# Building a binder against a BBSome subunit 2 domain, one substitution at a time

The target is the ciliary BBSome complex subunit 2 N-terminal domain-containing protein from Filarioidea, a group of parasitic roundworms. The binder is a 63-residue minibinder, altered a little at a time, with each variant compared against the best design so far, "the reference". Every structure here is a model, and every outcome is a computed shift in binding that nobody has measured in a lab.

Target sequence: MLNLRPDFTYGISHHVVSGCARFGVIDDTEQAQLIVATTTNKVIIHDNETVLNVNEKIRALEVIKFDGIYDLIVVGTVCGILVYDAYKNMTLIKRELTDGVNCLQVGKFHTYDKLIFCGGNCAIWGLDTKGNDAFWTVTGDNVLSLCLSDIDNDGVNEACF

Starting design: DDDDDYEVAVRPLSKGKFLVALINKDTGIIQEYKIKLDDDDDDDDEQEEKAKRIAKELLKQQN

Here is the predicted structure of the unmutated complex.
Amino acid sequence: MLNLRPDFTYGISHHVVSGCARFGVIDDTEQAQLIVATTTNKVIIHDNETVLNVNEKIRALEVIKFDGIYDLIVVGTVCGILVYDAYKNMTLIKRELTDGVNCLQVGKFHTYDKLIFCGGNCAIWGLDTKGNDAFWTVTGDNVLSLCLSDIDNDGVNEACF
Amino acid sequence: DDDDDYEVAVRPLSKGKFLVALINKDTGIIQEYKIKLDDDDDDDDEQEEKAKRIAKELLKQQN
């Protein structure tokens, strides 16, 4: 039986969206901080010290480094995607995507060192790290999960959904 | 699944050290842990799986 005590116990007084909690290193404290998305359309960083008002229903969250030294907060909503830089306190990318975003993955794909995959209602959008279109494709069903993996070991990731 | 009320986040810090957060999705109450695993022979995948098992055990203790 484990005898572990938490380092921190706190409350944010919001209902948390399933699948939308990540640790990230988002500023010059260089400490990994917990980032959560709420059903009140907010992203909350570490005990309500920073609150991003997304104002759209949030369905997906990823926290990952692009080209810089700090992790960025990638938010998928019913209306699209935004990428927020918490250190600079600015939105770097905001795209309206007709099919919305139910799930997110960011990783190496074909010629892209990092590509943002947005799985939506019967579609997948691929965006580069500047928010420009890389591809768009129709799927037979709503995309609720995505995986990037080198399934055939050819050195190139395949997208699975 | 009797764990549907909780969300779990895990992040490696360094060799054998992990952050774990247990989030009660309904109340917004969060518990953060730093965990050290002693088993130096395990590879990174085995260490992460152990961290996930520890997180599940911590969840059972919430009840």

## How the starting design sits

The binder lays a three-stranded sheet and a helix against the target. Its strand 3 runs along the target strand Asp7–Gly11, with backbone hydrogen bonds from Gly28, Ile30 and Glu32 to target residues Ile12, Tyr10, and Asp7 and Phe8. Strands 1 and 2 cover a greasy patch: binder Ala9, Arg11, Leu19 and Ala21 all touch target Phe23, and Ala21 and Ile23 reach target Leu34. Binder Lys25, in the loop after strand 2, meets target Val16 and Ser18. At the other end, binder Tyr33 rests on target Leu4, Arg5 and Pro6, while helix residues Ile54, Glu57, Leu58 and Gln61 cover the target's first few residues.

## The 25 loop and strand 3

Is the p.Lys25Pro/p.Ile30Leu variant predicted to strengthen or weaken binding to the target? Predicted to weaken it, and by a large margin, so the starting design remains the reference. Lys25 had a side-chain hydrogen bond to target Ser18 and contact with Val16 and Ser18. Pro25 keeps the backbone bond to Val16 but loses Ser18 entirely. Leu30 still pairs with target Tyr10 but no longer touches Ile12. Proline has no polar side-chain group to offer Ser18, which may be part of the cost, though the two substitutions can't be separated here.

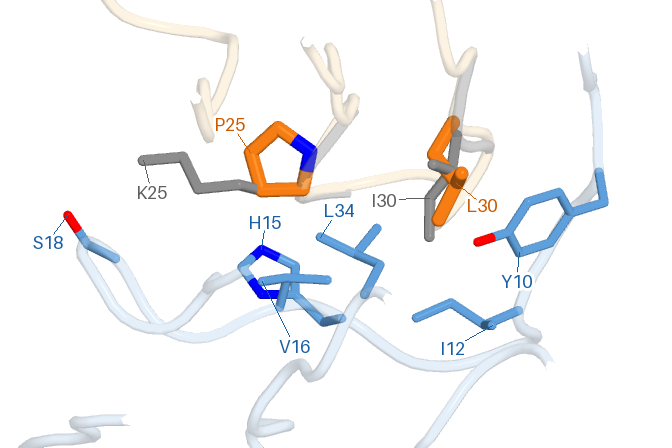
Close-up of p.Lys25Pro/p.Ile30Leu, with the old side chains in gray, the new ones in orange, and target residues Tyr10, Ile12, His15, Val16, Ser18 and Leu34 in blue. Each close-up shows one of several predicted models, with close polar atoms joined by dashes; the text follows the consensus of the predictions, so the two can differ.

I'd be very thankful if you could tell me whether the p.Ala9Val/p.Gly28Asn variant is predicted to lose or gain affinity relative to the reference. Neither, by the prediction, and the reference stands. Val9, on strand 1, keeps Ala9's contacts with target Ala21 and Phe23 and adds Arg22 and Leu34. Asn28 keeps the backbone bond to Ile12 and adds a side-chain bond to His15. Elsewhere, Lys25 loses its backbone bond to Val16 and Ile23 comes away from Leu34, so gains and losses may simply offset.

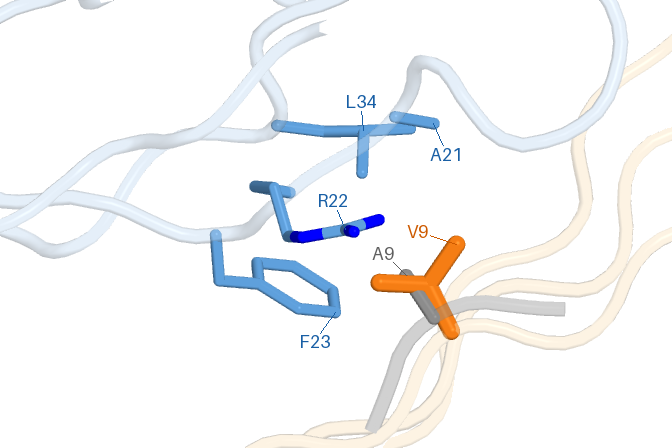
Close-up of p.Ala9Val, with target residues Ala21, Arg22, Phe23 and Leu34.

## Strand 1 and the helix

The predicted verdict on p.Val10Ile/p.Gln61Leu? Neutral; the reference is unchanged. Residue 10 only grazes target Phe23, as valine or as isoleucine. Gln61, near the end of the helix, had touched target Met1 and made a side-chain hydrogen bond to the backbone of Leu2. Leu61 has no steady contact with the target. Leucine can't make that hydrogen bond, yet the prediction barely moves, which suggests the bond contributes little.

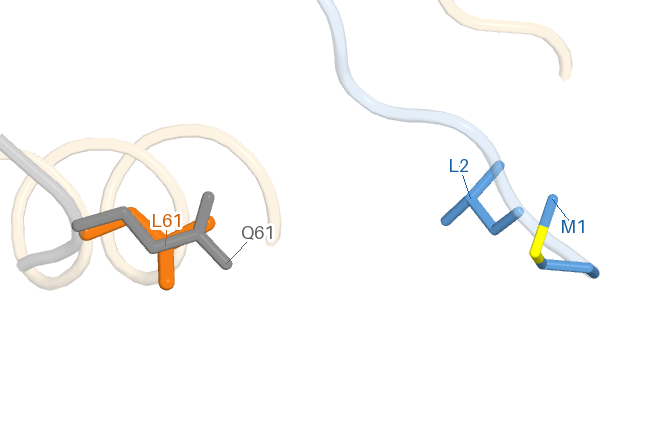
Close-up of p.Gln61Leu, with target residues Met1 and Leu2.

Does p.Lys25Phe/p.Ile54Thr give this binder better predicted affinity for the target than the reference has? No, poorer affinity, so the reference carries on. Phe25 still lies against target Val16 and Ser18 and keeps the backbone bond to Val16, but the side-chain bond to Ser18 is gone. On the helix, Ile54 had sat on target Leu2, which Thr54 only grazes. A nonpolar ring can't replace lysine's hydrogen bond, and threonine is smaller and more polar than isoleucine; either change could be responsible.

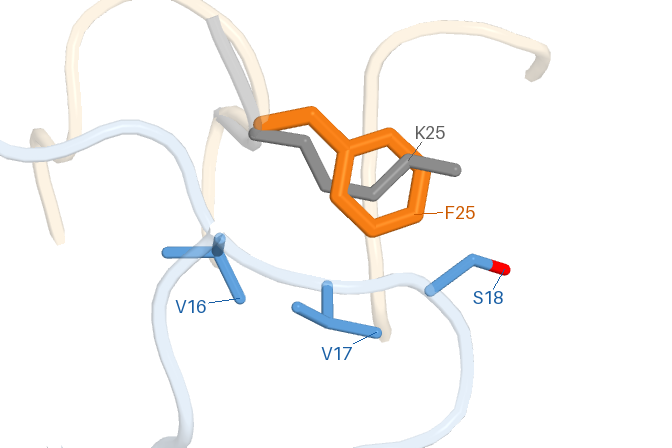
Close-up of p.Lys25Phe, with target residues Val16, Val17 and Ser18.

I was wondering whether you might tell me if the p.Arg11Lys/p.Glu57Asp change is predicted to make this a weaker binder of the target. Not weaker, just equivalent, and the reference holds. Arg11, on strand 1, had a salt bridge with target Asp71 and a side-chain bond to the backbone of Phe23. Lys11 has neither, but still lies on Phe23 and picks up Ala32. Asp57 keeps Glu57's contact with target Leu2. The contact with Phe23 may matter more at position 11 than the salt bridge does.

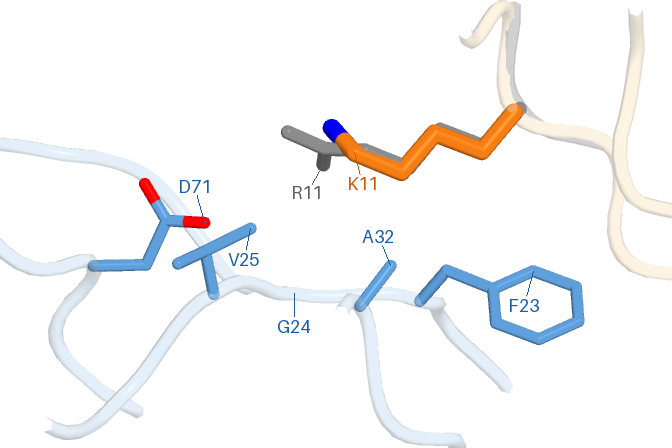
Close-up of p.Arg11Lys, with target residues Phe23, Gly24, Val25, Ala32 and Asp71.

## Positions 9, 19 and 34

Is the p.Ala9Val/p.Lys34Arg variant predicted to strengthen or weaken binding? Predicted to strengthen it, so this becomes the new reference, carrying Val9 and Arg34. Val9 again covers more than alanine did, touching target Ala21, Arg22 and Phe23. Arg34, on strand 3, keeps the positive charge near target Asp7 but only grazes it, where Lys34 had made fuller contact. The larger nonpolar side chain at 9 plausibly helps, although the same substitution beside Asn28 brought no gain, so the credit stays shared.

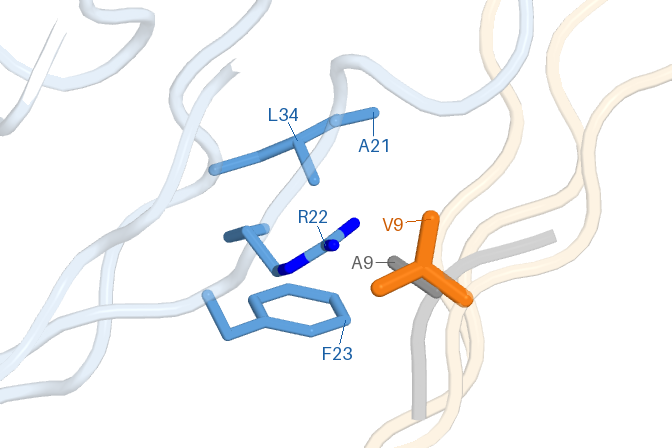
Close-up of p.Ala9Val, with target residues Ala21, Arg22, Phe23 and Leu34.

And I'd be grateful to know whether p.Leu19Met/p.Arg34Pro is expected to lose or gain affinity relative to the reference. It loses affinity, heavily, and Leu19 and Arg34 stay. Met19, on strand 2, keeps leucine's contact with target Phe23. Pro34 does touch Asp7, but it gives up arginine's positive charge next to that acidic residue, and proline tends to disturb strands. That makes position 34 the likelier culprit, though the pair was only modelled together.

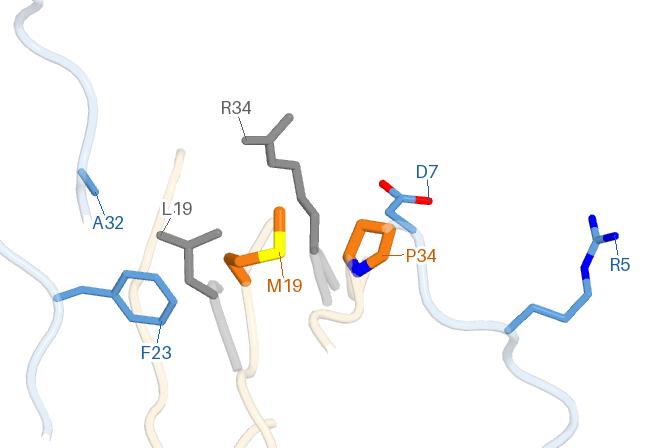
Close-up of p.Leu19Met/p.Arg34Pro, with target residues Arg5, Asp7, Phe23 and Ala32.

## The helix face and the middle of strand 3

The predicted verdict on p.Glu57Leu/p.Leu58Ala? Neutral, with no change of reference. Leu57 stays on target Leu2, as Glu57 did. Ala58 keeps leucine's contact with Leu4 but no longer reaches Leu2. Meanwhile binder Ile35 regains contact with Leu4. One side chain becomes greasier while its neighbor shrinks, and the two effects may cancel.

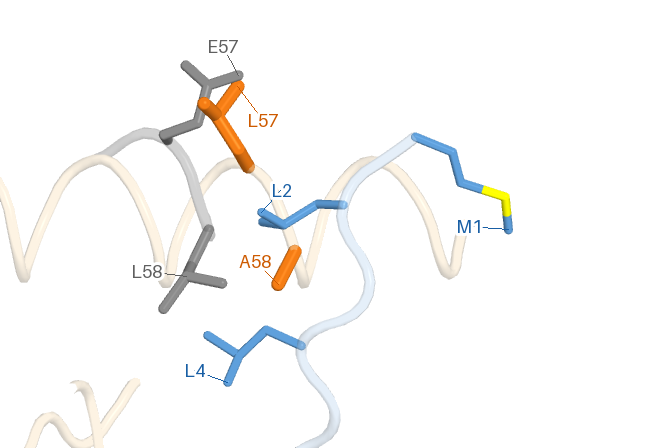
Close-up of p.Glu57Leu/p.Leu58Ala, with target residues Met1, Leu2 and Leu4.

Does p.Asp26Asn/p.Ile30Leu give better predicted affinity than the reference has? No, about equal affinity, and the reference stays put. At position 26, in the loop, it is the binder's backbone that bonds to target His15, and it does so with either side chain. Leu30 keeps all of isoleucine's contacts: Tyr10, Ile12 and Leu34. Since leucine at 30 is tolerated here, suspicion for the earlier large loss shifts toward proline at 25.

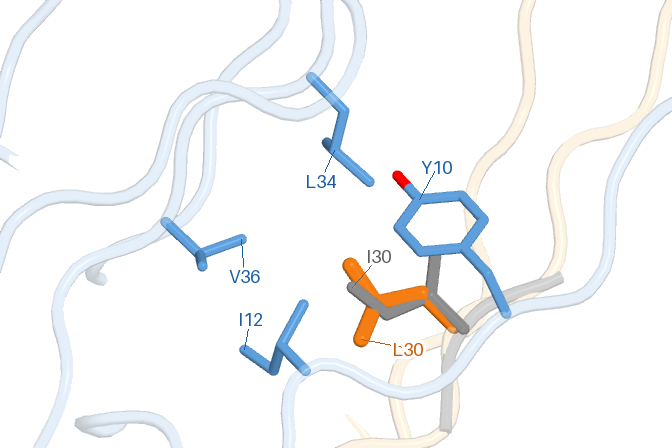
Close-up of p.Ile30Leu, with target residues Tyr10, Ile12, Leu34 and Val36.

## Positions 11 and 32

Might you tell me if p.Arg11Tyr/p.Glu32Ile is predicted to make this a weaker binder? Not weaker; stronger, in fact, so Tyr11 and Ile32 join Val9 and Arg34 in the new reference. Tyr11 gives up arginine's polar bonds, including the salt bridge with target Asp71, but stays on Phe23 and Ala32. Glu32 had side-chain hydrogen bonds to target Tyr10 and His46. Ile32 loses those, keeps the backbone pairing with Asp7 and Phe8, and adds Phe23 to its contacts with Phe8 and Tyr10. Nonpolar isoleucine probably suits these aromatic neighbors better than a charged side chain, but the gain belongs to the pair.

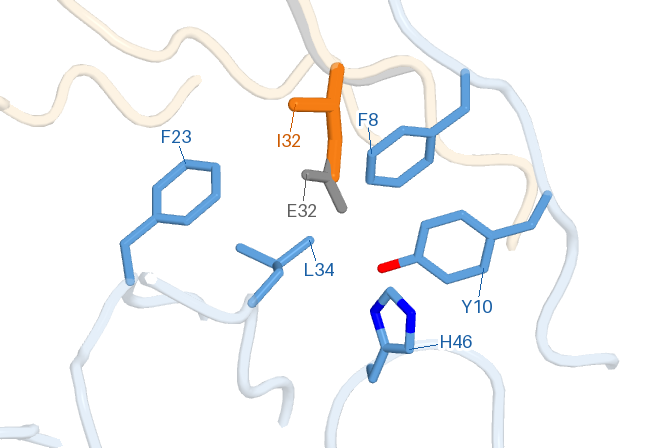
Close-up of p.Glu32Ile, with target residues Phe8, Tyr10, Phe23, Leu34 and His46.

## Strand 2 and the helix

Is the p.Ile23Val/p.Leu58Gln variant predicted to strengthen or weaken binding? Predicted to weaken it, so both original residues stay. Val23, on strand 2, keeps target Val16 but no longer reaches Leu34. Gln58 gains a side-chain bond to the backbone of Leu4, yet loses Leu2, and its helix neighbors Ile54 and Glu57 lose Leu2 as well. A polar glutamine is probably a poor match for this leucine-rich spot, while the shorter valine may add to the cost.

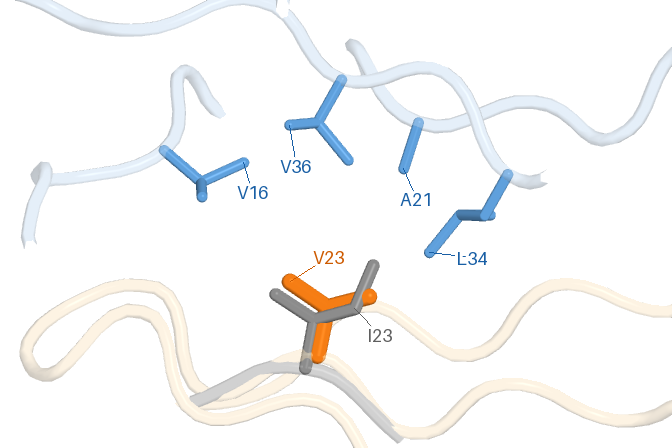
Close-up of p.Ile23Val, with target residues Val16, Ala21, Leu34 and Val36.

## Strand 3 and its surroundings

Could you kindly say whether p.Ile30Val/p.Asp40Glu is predicted to lose or gain affinity relative to the reference? Neither gain nor loss, and the reference is kept. Val30 holds the same target residues as Ile30: Tyr10, Ile12 and Leu34. Residue 40 lies in an acidic loop with no steady contact with the target, as aspartate or as glutamate. Both substitutions preserve the character of the side chain, which fits the flat result.

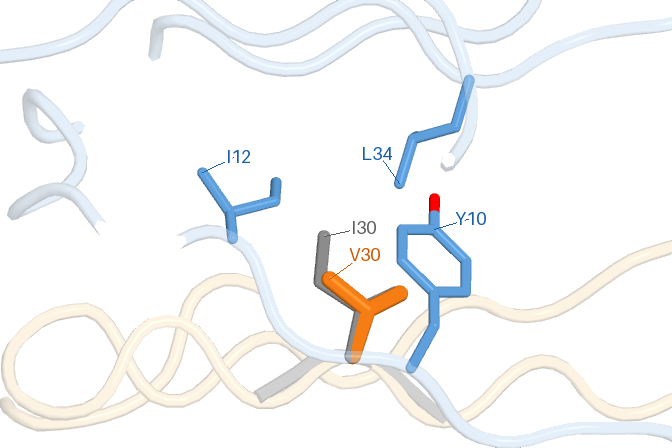
Close-up of p.Ile30Val, with target residues Tyr10, Ile12 and Leu34.

The predicted verdict on p.Leu13Glu/p.Ile30Val? Neutral again, and the reference doesn't move. Val30 repeats its behavior, keeping every contact isoleucine had. Leu13, toward the end of strand 1, had only brushed target Ala32, and Glu13 has no steady contact at all. With so little touching at 13, even a swap from greasy to charged seems to matter little.

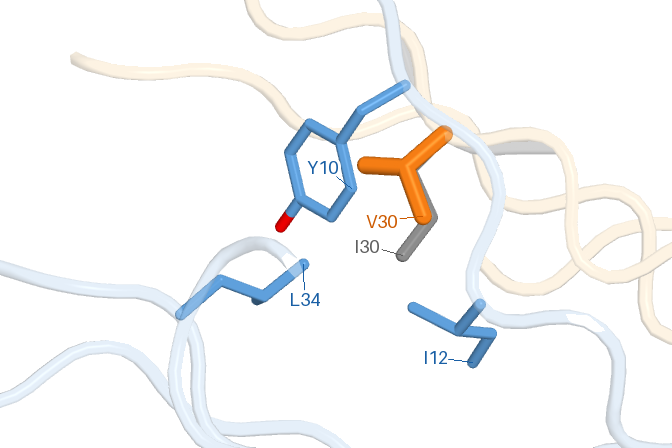
Close-up of p.Ile30Val, with target residues Tyr10, Ile12 and Leu34.

Does p.Tyr11His/p.Asp26Ile give better predicted affinity than the reference has? No, about equal, so Tyr11 and Asp26 remain. His11 still lies on target Phe23 but gives up Ala32. Ile26 keeps the backbone bond to His15, as Asn26 did. Histidine is smaller than tyrosine but also aromatic, which may be why it serves nearly as well beside Phe23.

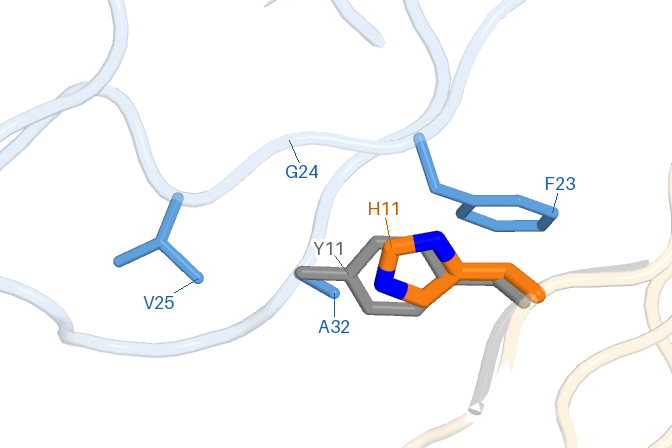
Close-up of p.Tyr11His, with target residues Phe23, Gly24, Val25 and Ala32.

## Position 21, the helix and the 25 loop

Would p.Ala21Trp/p.Leu58Phe be predicted to make this a weaker binder of the target? Yes, a much weaker one, and the reference stays. Ala21 sits on target Phe23 and Leu34, and Leu58 on Leu2 and Leu4. For the variant, the model settles on no reliable placement, so there are no new contacts to compare. Tryptophan is far larger than alanine and may not fit in the middle of the sheet, but phenylalanine at 58 can't be ruled out as a cause.

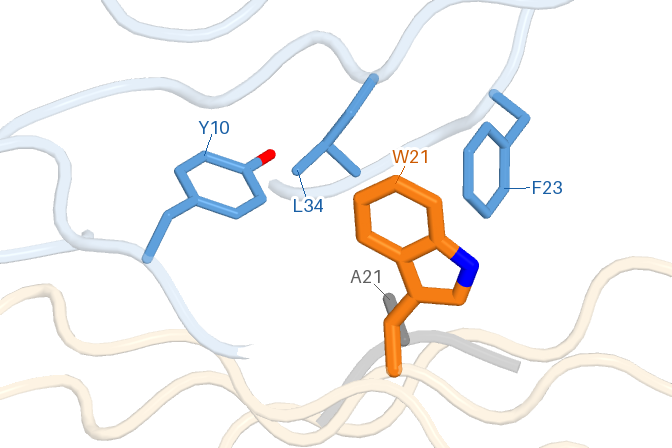
Close-up of p.Ala21Trp, with target residues Tyr10, Phe23 and Leu34.

Is the p.Lys25Ser/p.Ile30His variant predicted to strengthen or weaken binding? Predicted to weaken it, again by a large margin, and the reference is unchanged. Ser25 keeps the backbone bond to target Val16 but loses lysine's contacts with Ser18. His30 adds a side-chain bond to the backbone of Tyr10 but loses Ile12. Serine is shorter than lysine and histidine more polar than isoleucine; both may hurt, and the contacts don't say which hurts more.

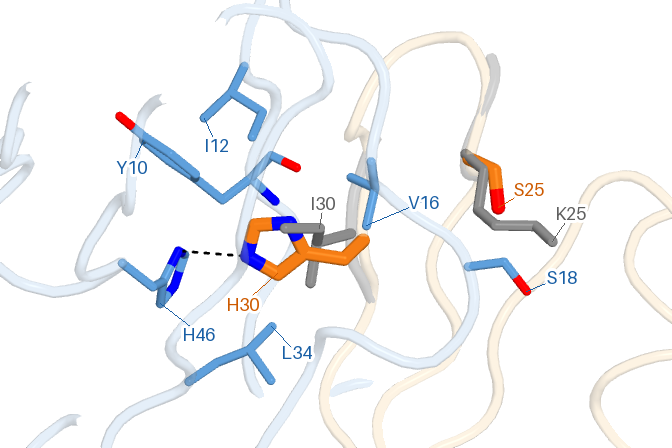
Close-up of p.Lys25Ser/p.Ile30His, with target residues Tyr10, Ile12, Val16, Ser18, Leu34 and His46.

## The best design

The best predicted design is therefore the reference with p.Ala9Val/p.Arg11Tyr/p.Glu32Ile/p.Lys34Arg, computed to bind better than the start. In its final model, Arg34 also forms a salt bridge with target Asp7.

Final design: DDDDDYEVVVYPLSKGKFLVALINKDTGIIQIYRIKLDDDDDDDDEQEEKAKRIAKELLKQQN

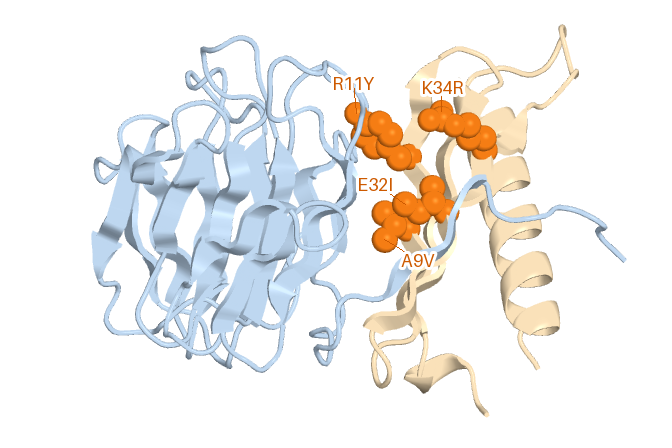
The whole final complex, with the target in pale blue, the binder in pale orange, and the side chains that differ from the start as orange spheres.

## What this target wants from a binder

The predictions favor a greasy sheet over target Phe23 and Leu34, paired along the strand at Asp7–Gly11. At position 30, isoleucine, leucine and valine all serve; histidine appeared only in a much weaker pair. Isoleucine at 32 and valine at 9 each came with a gain, but always alongside another substitution. Position 11 favors a side chain that lies on Phe23, and a salt bridge to Asp71 looks dispensable. Position 21 probably needs to stay small, and 23 seems to prefer isoleucine to valine.

Lysine at 25 is the most consistent polar requirement. Proline, phenylalanine and serine all lose its side-chain bond to target Ser18, and every variant carrying one of them is predicted to be weaker, though each had a partner. At 34, a positive charge near Asp7 is the safer choice, and proline is best avoided.

On the helix, nonpolar side chains at 54 and 58 suit target Leu2 and Leu4. Alanine at 58 was tolerated beside Leu57, while glutamine and phenylalanine came in weaker pairs. Positions 10, 13, 26, 40, 57 and 61 look forgiving in the swaps modelled. Glu7 and Tyr33 touch the target but were never varied, so their importance remains open.